# Mutating a minibinder against a GatB/Yqey family protein

The target was a GatB/Yqey family protein from Katanobacteria.

Target sequence: MTVAQIKLKLYEAQKGRDALRVSVLRYLLAAINNAEIAFRTQGKMLGAADVESIIEKQIEQRVDSIQSYKAGNRQDLVDNEAAEMRILKELLDDAQ

Starting binder: QSKFSLTKKEAEKLLKSISKELAKEFKKNGPDPSTKAAFRHGYRQISALIEALSDDEDLSEEELKEKEEARQIIQNRKKYFEELIKILFQ

Backbone model:
């Protein structure tokens, strides 16, 4: 998965007025941008595997949030986190 | 093609809405795990606002200045929420 592919998916989500997907992809791109800056400081380039690791970390964060929302009986928030997580998993599946 | 970035005014409105929703969650549920997760979600939304303010090409000097001012306000709010999460939900 490349940054260019993610930016294309953001553009398509904006055209389709998919507000949730836009939000997820913007947050992902912010994390990738921060990682690029950190890599450049070390003389490294961010690769596709690094992008996939960032996506996997964001999925893990949402798994944690789902458990917290279930503990609080907040099914509405569980459903929202699950929808965001599905978007991120689609990105990993597209990489294959 | 229309721009997909946010204006300063749009971003400030969304930041206010996000902050208001988080305050409501805290008042209702206090510092429990579901409130912590809601604050982390709000942090993601605020981070996405910074990306939504990304400069497009062809912006005027005035537009660039306005976006940078908004970006700084939102960045300060993001740092504030990051510290709140650490303090309230250790």
């Amino acid at each position: 998965m490349t940054v260019a592919q993610i930016k294309l998916k953001l553009y398509e989500a904006q055209k389709g007025r998919d507000a949730l997907r836009v939000s997820v992809l913007r947050y992902l791109l912010a994390a990738i941008n921060n990682a690029e800056i950190a890599f450049r400081t070390q003389g490294k380039m961010l690769g596709a595997a690094d992008v996939e690791s960032i996506i996997e970390k964001q999925i893990e964060q949402r798994v944690d949030s789902i458990q917290s929302y279930k503990a609080g009986n907040r099914q509405d928030l569980v459903d929202n986190e699950a929808a965001e997580m599905r978007i991120l998993k689609e990105l990993l599946d597209d990489a294959q | 093609q229309s721009k997909f970035s946010l204006t300063k005014k749009e971003a400030e409105k969304l930041l206010k809405s996000i902050s208001k929703e988080l305050a409501k969650e805290f008042k209702k549920n206090g510092p429990d795990p579901s409130t912590k997760a809601a604050f982390r979600h709000g942090y993601r939304q605020i981070s996405a606002l910074i990306e939504a303010l990304s400069d497009d090409e062809d912006l005027s000097e005035e537009e660039l200045k306005e976006k940078e001012e908004a970006r700084q306000i939102i960045q300060n709010r993001k740092k504030y929420f990051e510290e709140l999460i650490k303090i309230l939900f250790q």

All structures and binding outcomes here were computed, not measured.

## Ala37Phe + Ala48Val

In the binder's second helix, Ala37 lay against target Ser65 and Tyr69, its backbone hydrogen-bonded to the tyrosine, while Ala48 grazed target Ser23, Arg26 and Tyr27. The mutant was predicted to grip more loosely than the reference, at this point the starting design. It could not be placed reliably on the target, perhaps because larger side chains crowded the helix away.

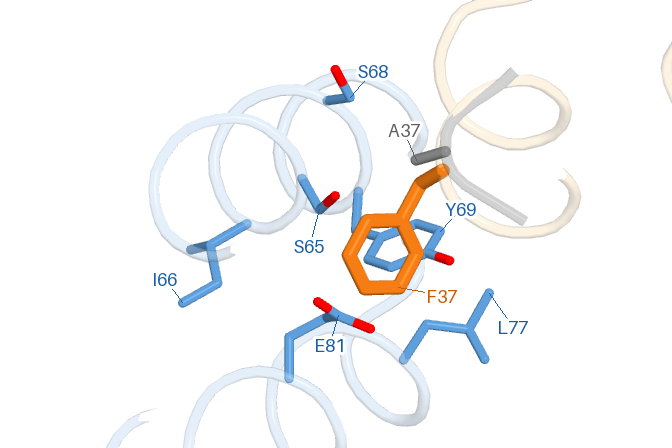
Ala37Phe overlaid on the reference pose near target Ser65 and Tyr69, with the old side chain gray, the new one orange and target residues blue. In every panel, a dashed line is a polar contact in that particular model; the discussion ignores those that don't recur across predictions.

## Glu25Gln + Ala37Ser

Binder Glu25, in the first helix, formed a salt bridge with target Arg74, and Ala37 rested on target Ser65 and Tyr69. Modelling suggested that the pair hindered recognition. No dependable complex emerged. Losing the charge or pressing a hydroxyl against the target's ring could each have contributed.

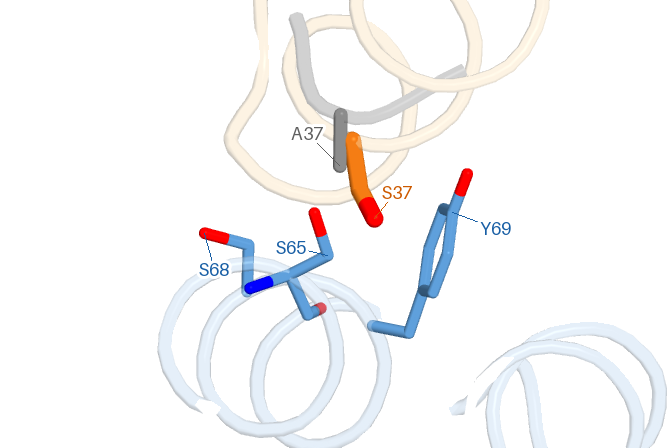
Ala37Ser overlaid on the reference pose beside target Ser65, Ser68 and Tyr69.

## Asn29Met + Arg44Leu

Binder Asn29 only brushed target Arg74, whereas Arg44 packed against target Tyr27 and Arg62 and, despite that nearby positive charge, formed salt bridges with target Glu81 and Glu84. The mutations were predicted to be detrimental, leaving the pose uncertain. Leucine cannot pair with glutamates, which made it the likelier culprit.

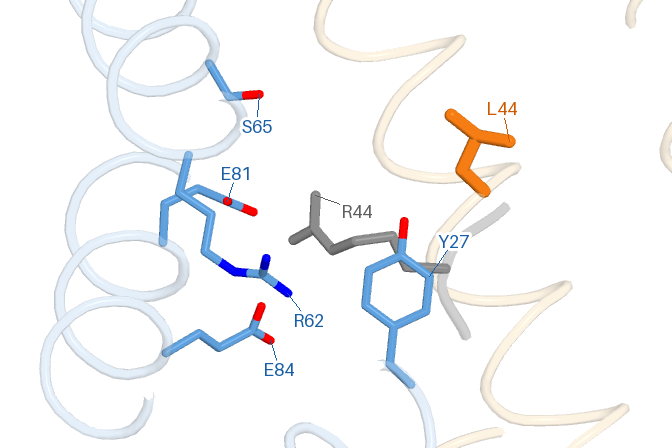
Arg44Leu among target Tyr27, Arg62, Glu81 and Glu84.

## Ser34Pro + Ala48Leu

Binder Ser34, early in the second helix, leaned on target Tyr69, and Ala48 skimmed target Ser23, Arg26 and Tyr27. The expected grip was looser than the reference's, with no clear binding mode. Proline might have disturbed the backbone, or leucine might have been too bulky.

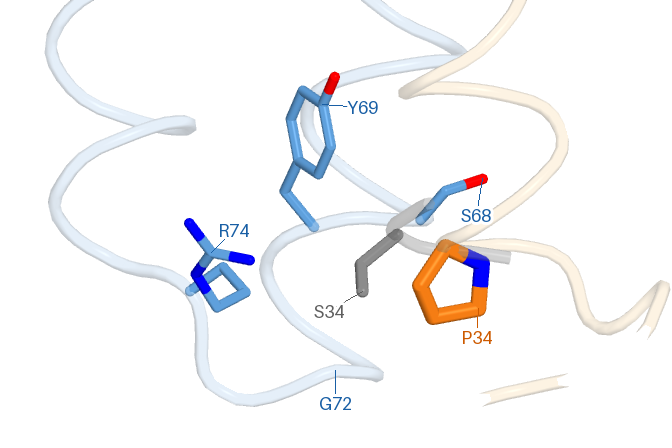
Ser34Pro near target Ser68, Tyr69 and Arg74.

## Glu25Arg + Glu51Gln

Binder Glu25 paired with target Arg74, and Glu51, late in the second helix, lay against target Arg26. The model indicated poorer recognition and gave no trustworthy pose. Both mutations removed an acid beside an arginine, and Arg25 probably added repulsion.

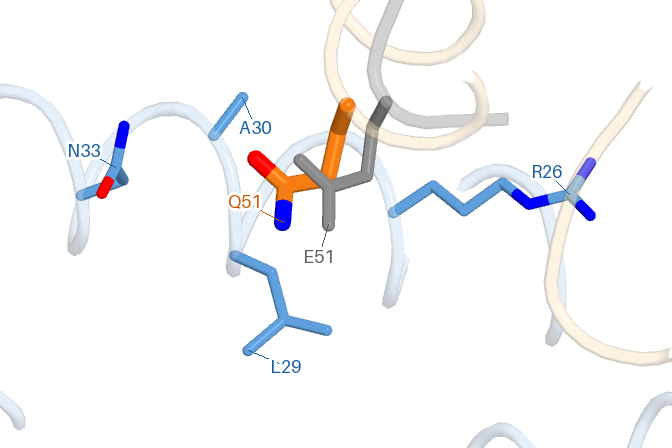
Glu51Gln beside target Arg26, Leu29 and Ala30.

## Phe4Met + Glu25Gln

From the binder's N-terminal loop, Phe4 nestled against target Tyr11, Gln14 and Lys15, with a backbone hydrogen bond to target Arg26. Glu25 held target Arg74. This combination was computed to be detrimental, and its placement was unresolved. Flexible methionine may have replaced the flat ring poorly, though the lost charge was also a candidate.

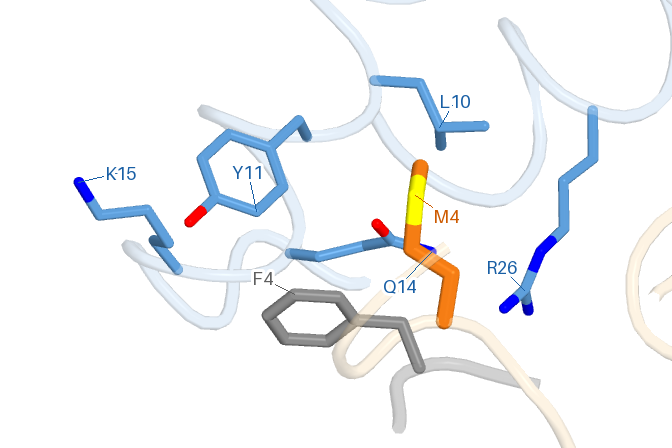
Phe4Met overlaid on the reference pose near target Tyr11, Gln14, Lys15 and Arg26.

## Glu51Leu + Ala52Glu

Binder Glu51 and Ala52 both rested on target Arg26. The mutant was predicted to hold the target more loosely, and it found no convincing pose. Moving the acid along by one residue may have put a long, charged side chain where there was little room.

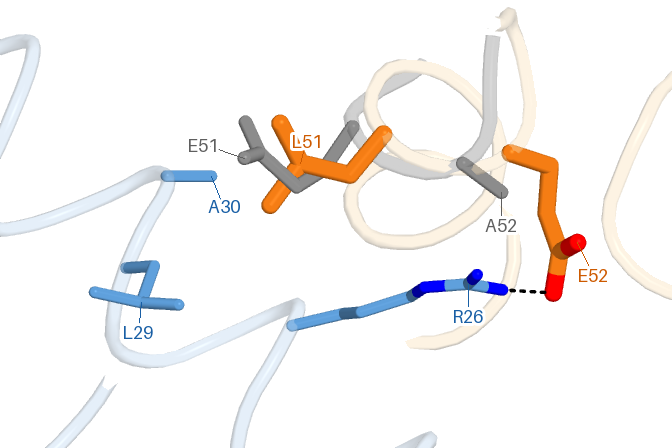
Glu51Leu + Ala52Glu facing target Arg26, Leu29 and Ala30.

## Glu51Tyr + Gln75Glu

Binder Glu51 touched target Arg26, while Gln75, in the third helix, had no lasting contact with the target. The calculations suggested enhanced recognition, and this mutant became the reference.

Tyr51 kept the Arg26 contact and extended to target Leu10, Leu29 and Ala30. Binder Ala48 also settled onto target Arg26 and Tyr27, while Glu75 remained unengaged. The ring plausibly helped by covering a nonpolar patch, although it was never tested without Glu75.

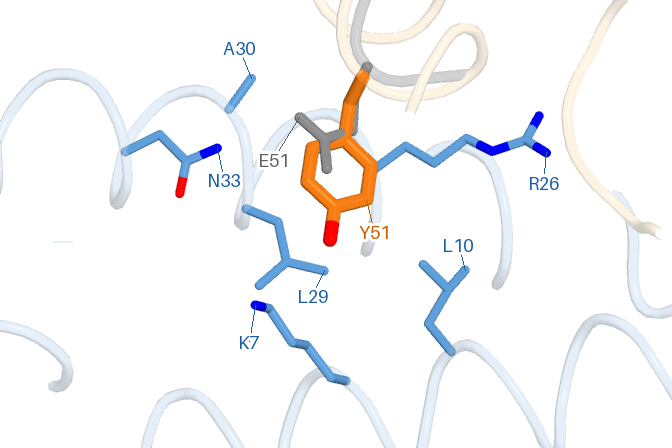
Glu51Tyr among target Leu10, Arg26, Leu29 and Ala30.

## Arg44Glu + Tyr51Trp

Binder Arg44 bridged target Glu81 and Glu84, and Tyr51 covered target Leu10, Arg26, Leu29 and Ala30. The predicted effect was strongly detrimental, with no reliable complex. An acid facing acids was the obvious suspect, so this said little about tryptophan itself.

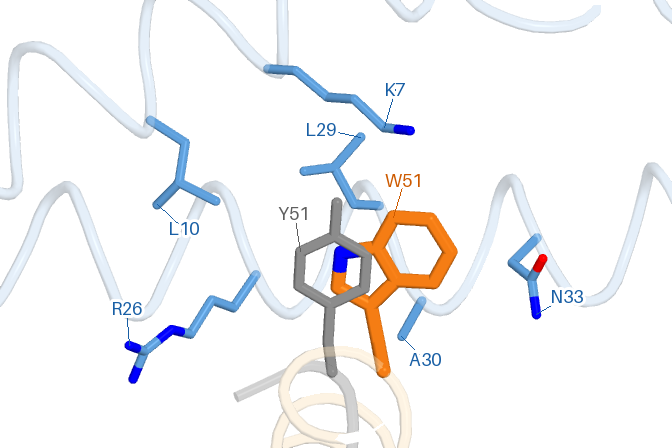
Tyr51Trp near target Leu10, Arg26, Leu29 and Ala30.

## His41Glu + Lys78Arg

Binder His41, midway along the second helix, hydrogen-bonded to target Glu84, and Lys78, in the third, only grazed target Asn34. The modelled grip was far looser than the reference's, and the pose became uncertain. Glu41 would probably have been repelled by the target's glutamates, whereas the other mutation preserved charge.

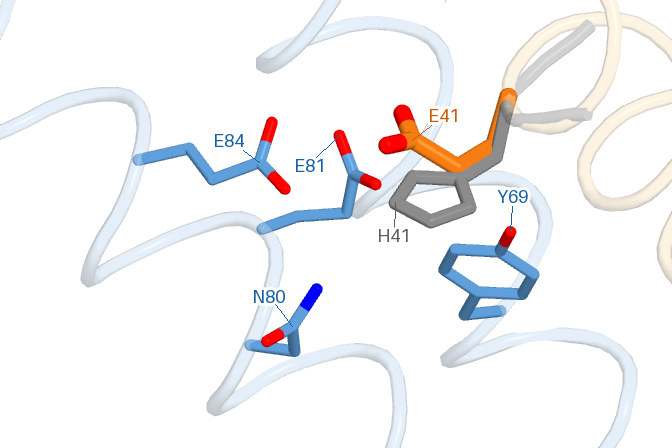
His41Glu overlaid on the reference pose near target Asn80, Glu81 and Glu84.

## Arg44Tyr + Ala52Met

Binder Arg44 lay along target Tyr27 and Arg62 while pairing with Glu81 and Glu84, and Ala52 sat on target Arg26. The model suggested that recognition suffered greatly, and it could not settle on a pose. Tyrosine, like leucine and glutamate before it, lacked the positive charge this site seemed to need, and methionine may have added crowding.

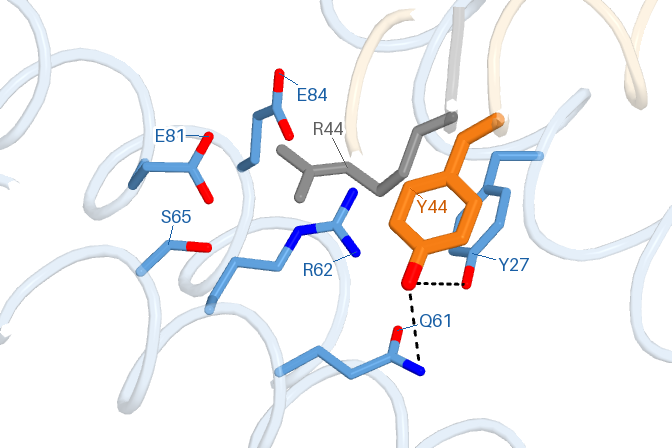
Arg44Tyr among target Tyr27, Arg62, Glu81 and Glu84.

## Ala37Val + Tyr51His

Binder Ala37 fitted against target Ser65 and Tyr69, and Tyr51 spanned target Leu10, Arg26, Leu29 and Ala30. The pair was predicted to be highly detrimental, with no credible placement. Branched valine may have been too wide, and the smaller, more polar histidine may have covered the nonpolar patch less well.

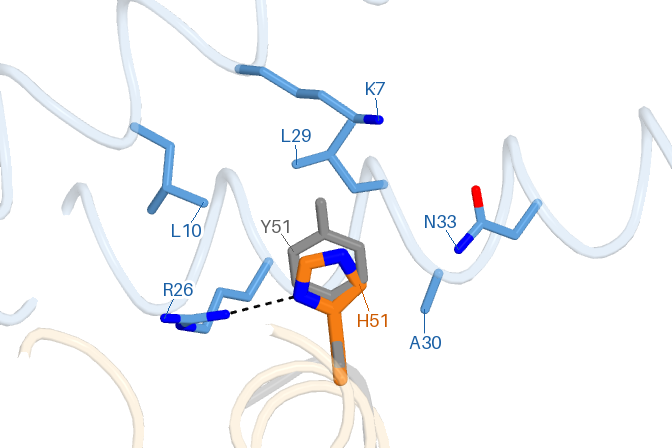
Tyr51His beside target Leu10, Arg26, Leu29 and Ala30.

## Ser34Ala + Asp55Glu

Binder Ser34 rested on target Tyr69, while Asp55, in the loop after the second helix, made no persistent target contact. The mutant was predicted to grip far more tightly and became the reference, retaining Tyr51 and Glu75.

Ala34 stayed on Tyr69. Glu55 packed against target Arg26, formed a salt bridge with it and hydrogen-bonded to target Gln14. Its extra methylene probably brought the carboxylate within reach, though alanine's preference for helices may also have helped.

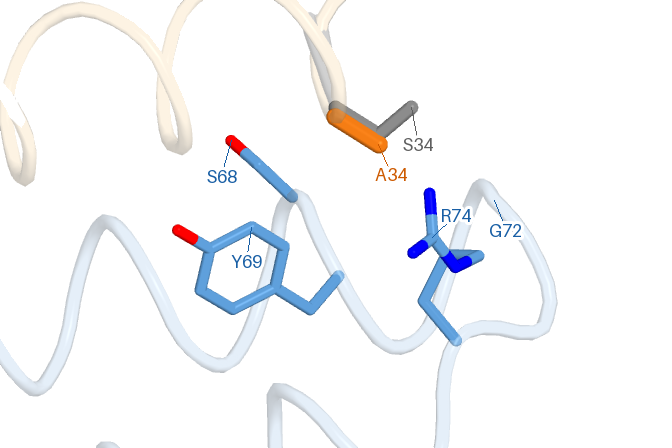
Ser34Ala near target Ser68, Tyr69 and Arg74.

## Ala48Thr + Glu55Arg

Binder Ala48 sat against target Arg26, and Glu55 engaged both that arginine and target Gln14. Modelling pointed to much poorer recognition and yielded no dependable pose. Turning a salt bridge into a meeting of like charges was the likeliest cause, with threonine's bulk a possible addition.

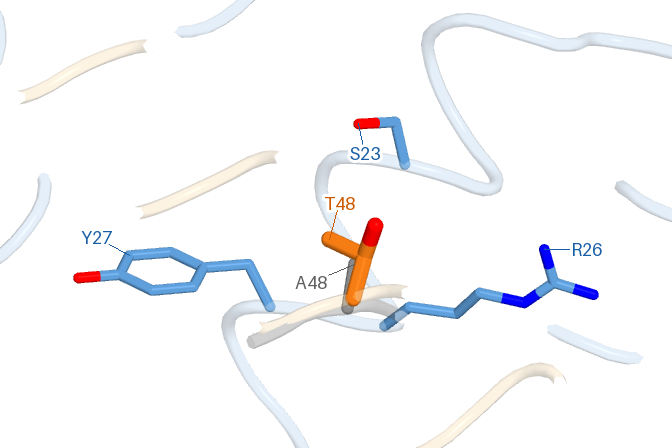
Ala48Thr facing target Ser23, Arg26 and Tyr27.

## Ala38Asp + Ser47Ala

The backbone of binder Ala38 hydrogen-bonded to target Tyr69, and Ser47 lay against target Tyr27. These mutations were computed to be strongly detrimental, leaving the binding mode undefined. Aspartate may have been costly to bury or may have weakened the helix, but the contacts offered no firm explanation.

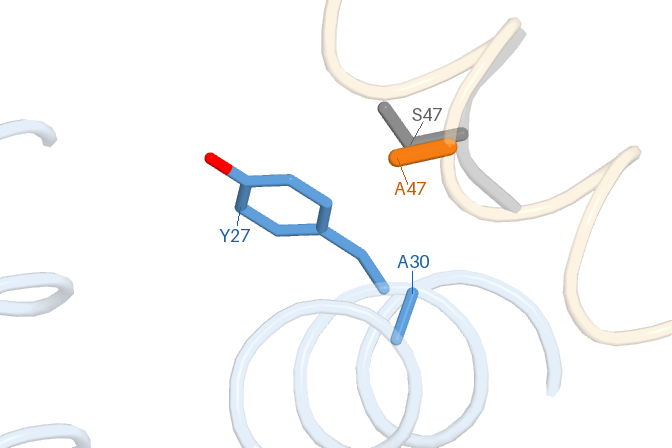
Ser47Ala beside target Tyr27 and Ala30.

## Glu25Gln + Ala48Val

Binder Glu25 still formed its salt bridge with target Arg74, and Ala48 touched target Arg26. The predicted grip was looser than the reference's.

Gln25 merely skimmed Arg74, while Val48 packed against target Ser23, Arg26 and Tyr27. Valine could therefore be accommodated in this background, but its broader contact apparently either brought strain or failed to repay the lost salt bridge.

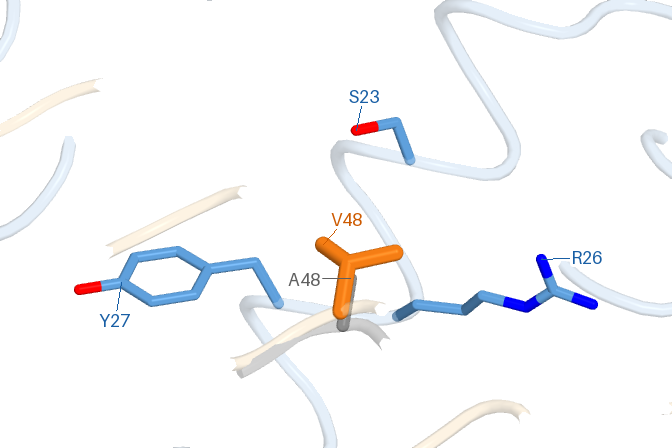
Ala48Val among target Ser23, Arg26 and Tyr27.

## Ala34Tyr + Ala52Leu

Binder Ala34 rested on target Tyr69, and Ala52 on target Arg26. The model suggested that the pair greatly hindered recognition.

Tyr34 packed against target Tyr69 and Arg74 and hydrogen-bonded to the latter, while Leu52 stayed on Arg26. Binder Tyr43 gained contact with target Tyr27, and binder Glu66 a salt bridge with Arg26. However, binder Phe4 lost its packing on target Tyr11 and Gln14 and its backbone hydrogen bond to Arg26. The added bulk seems to have rearranged the interface at the expense of the N-terminal loop.

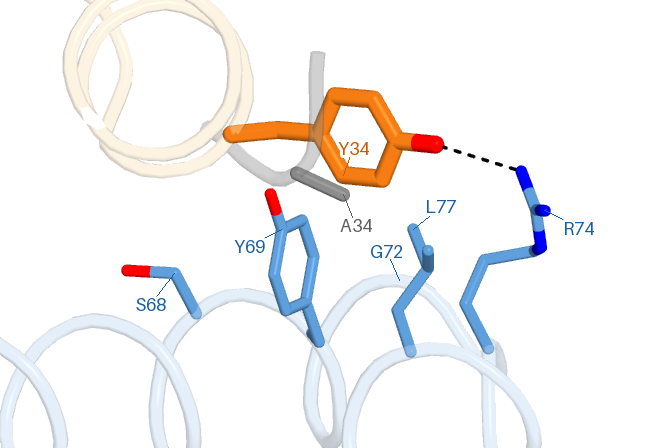
Ala34Tyr near target Tyr69, Gly72 and Arg74.

## What this target wants from a binder

The best design carried Ser34Ala + Glu51Tyr + Asp55Glu + Gln75Glu. It was predicted to bind far better than the starting design, with a confidently modelled interface.

Final binder: QSKFSLTKKEAEKLLKSISKELAKEFKKNGPDPATKAAFRHGYRQISALIYALSEDEDLSEEELKEKEEARQIIENRKKYFEELIKILFQ

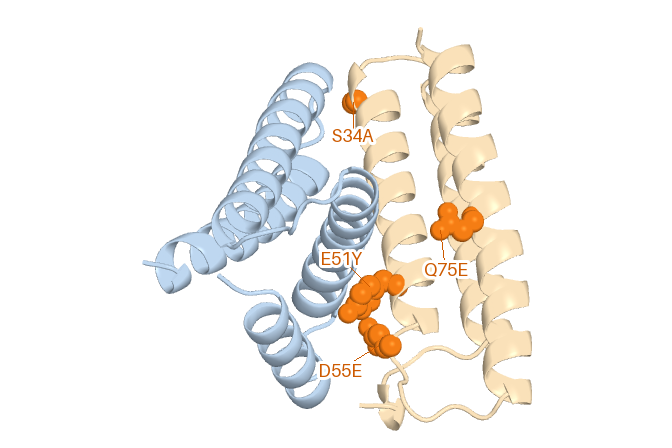
The final complex, with the target pale blue, the binder pale orange and side chains differing from the start shown as orange spheres.

Because mutations always came in pairs, preferences at single positions remained inferences. The predictions favored surrounding target Arg26, with binder Tyr51 extending onto target Leu29 and Ala30, Glu55 supplying a long acidic side chain, and Phe4 offering a backbone hydrogen bond while its ring lay by target Tyr11, Gln14 and Lys15.

Elsewhere they favored complementary charges and hydrogen bonds: binder Arg44 against target Glu81 and Glu84, His41 beside target Glu84, and Glu25 opposite target Arg74. Small residues suited the close approaches of the second helix, with alanines at binder positions 34, 37 and 38 by target Tyr69, Ser47 by target Tyr27, and alanines at 48 and 52 by target Arg26.

The predictions disfavored acids at binder positions 41 and 44, loss of the acid at 25 or 55, and added bulk at those alanines, even when it made new contacts.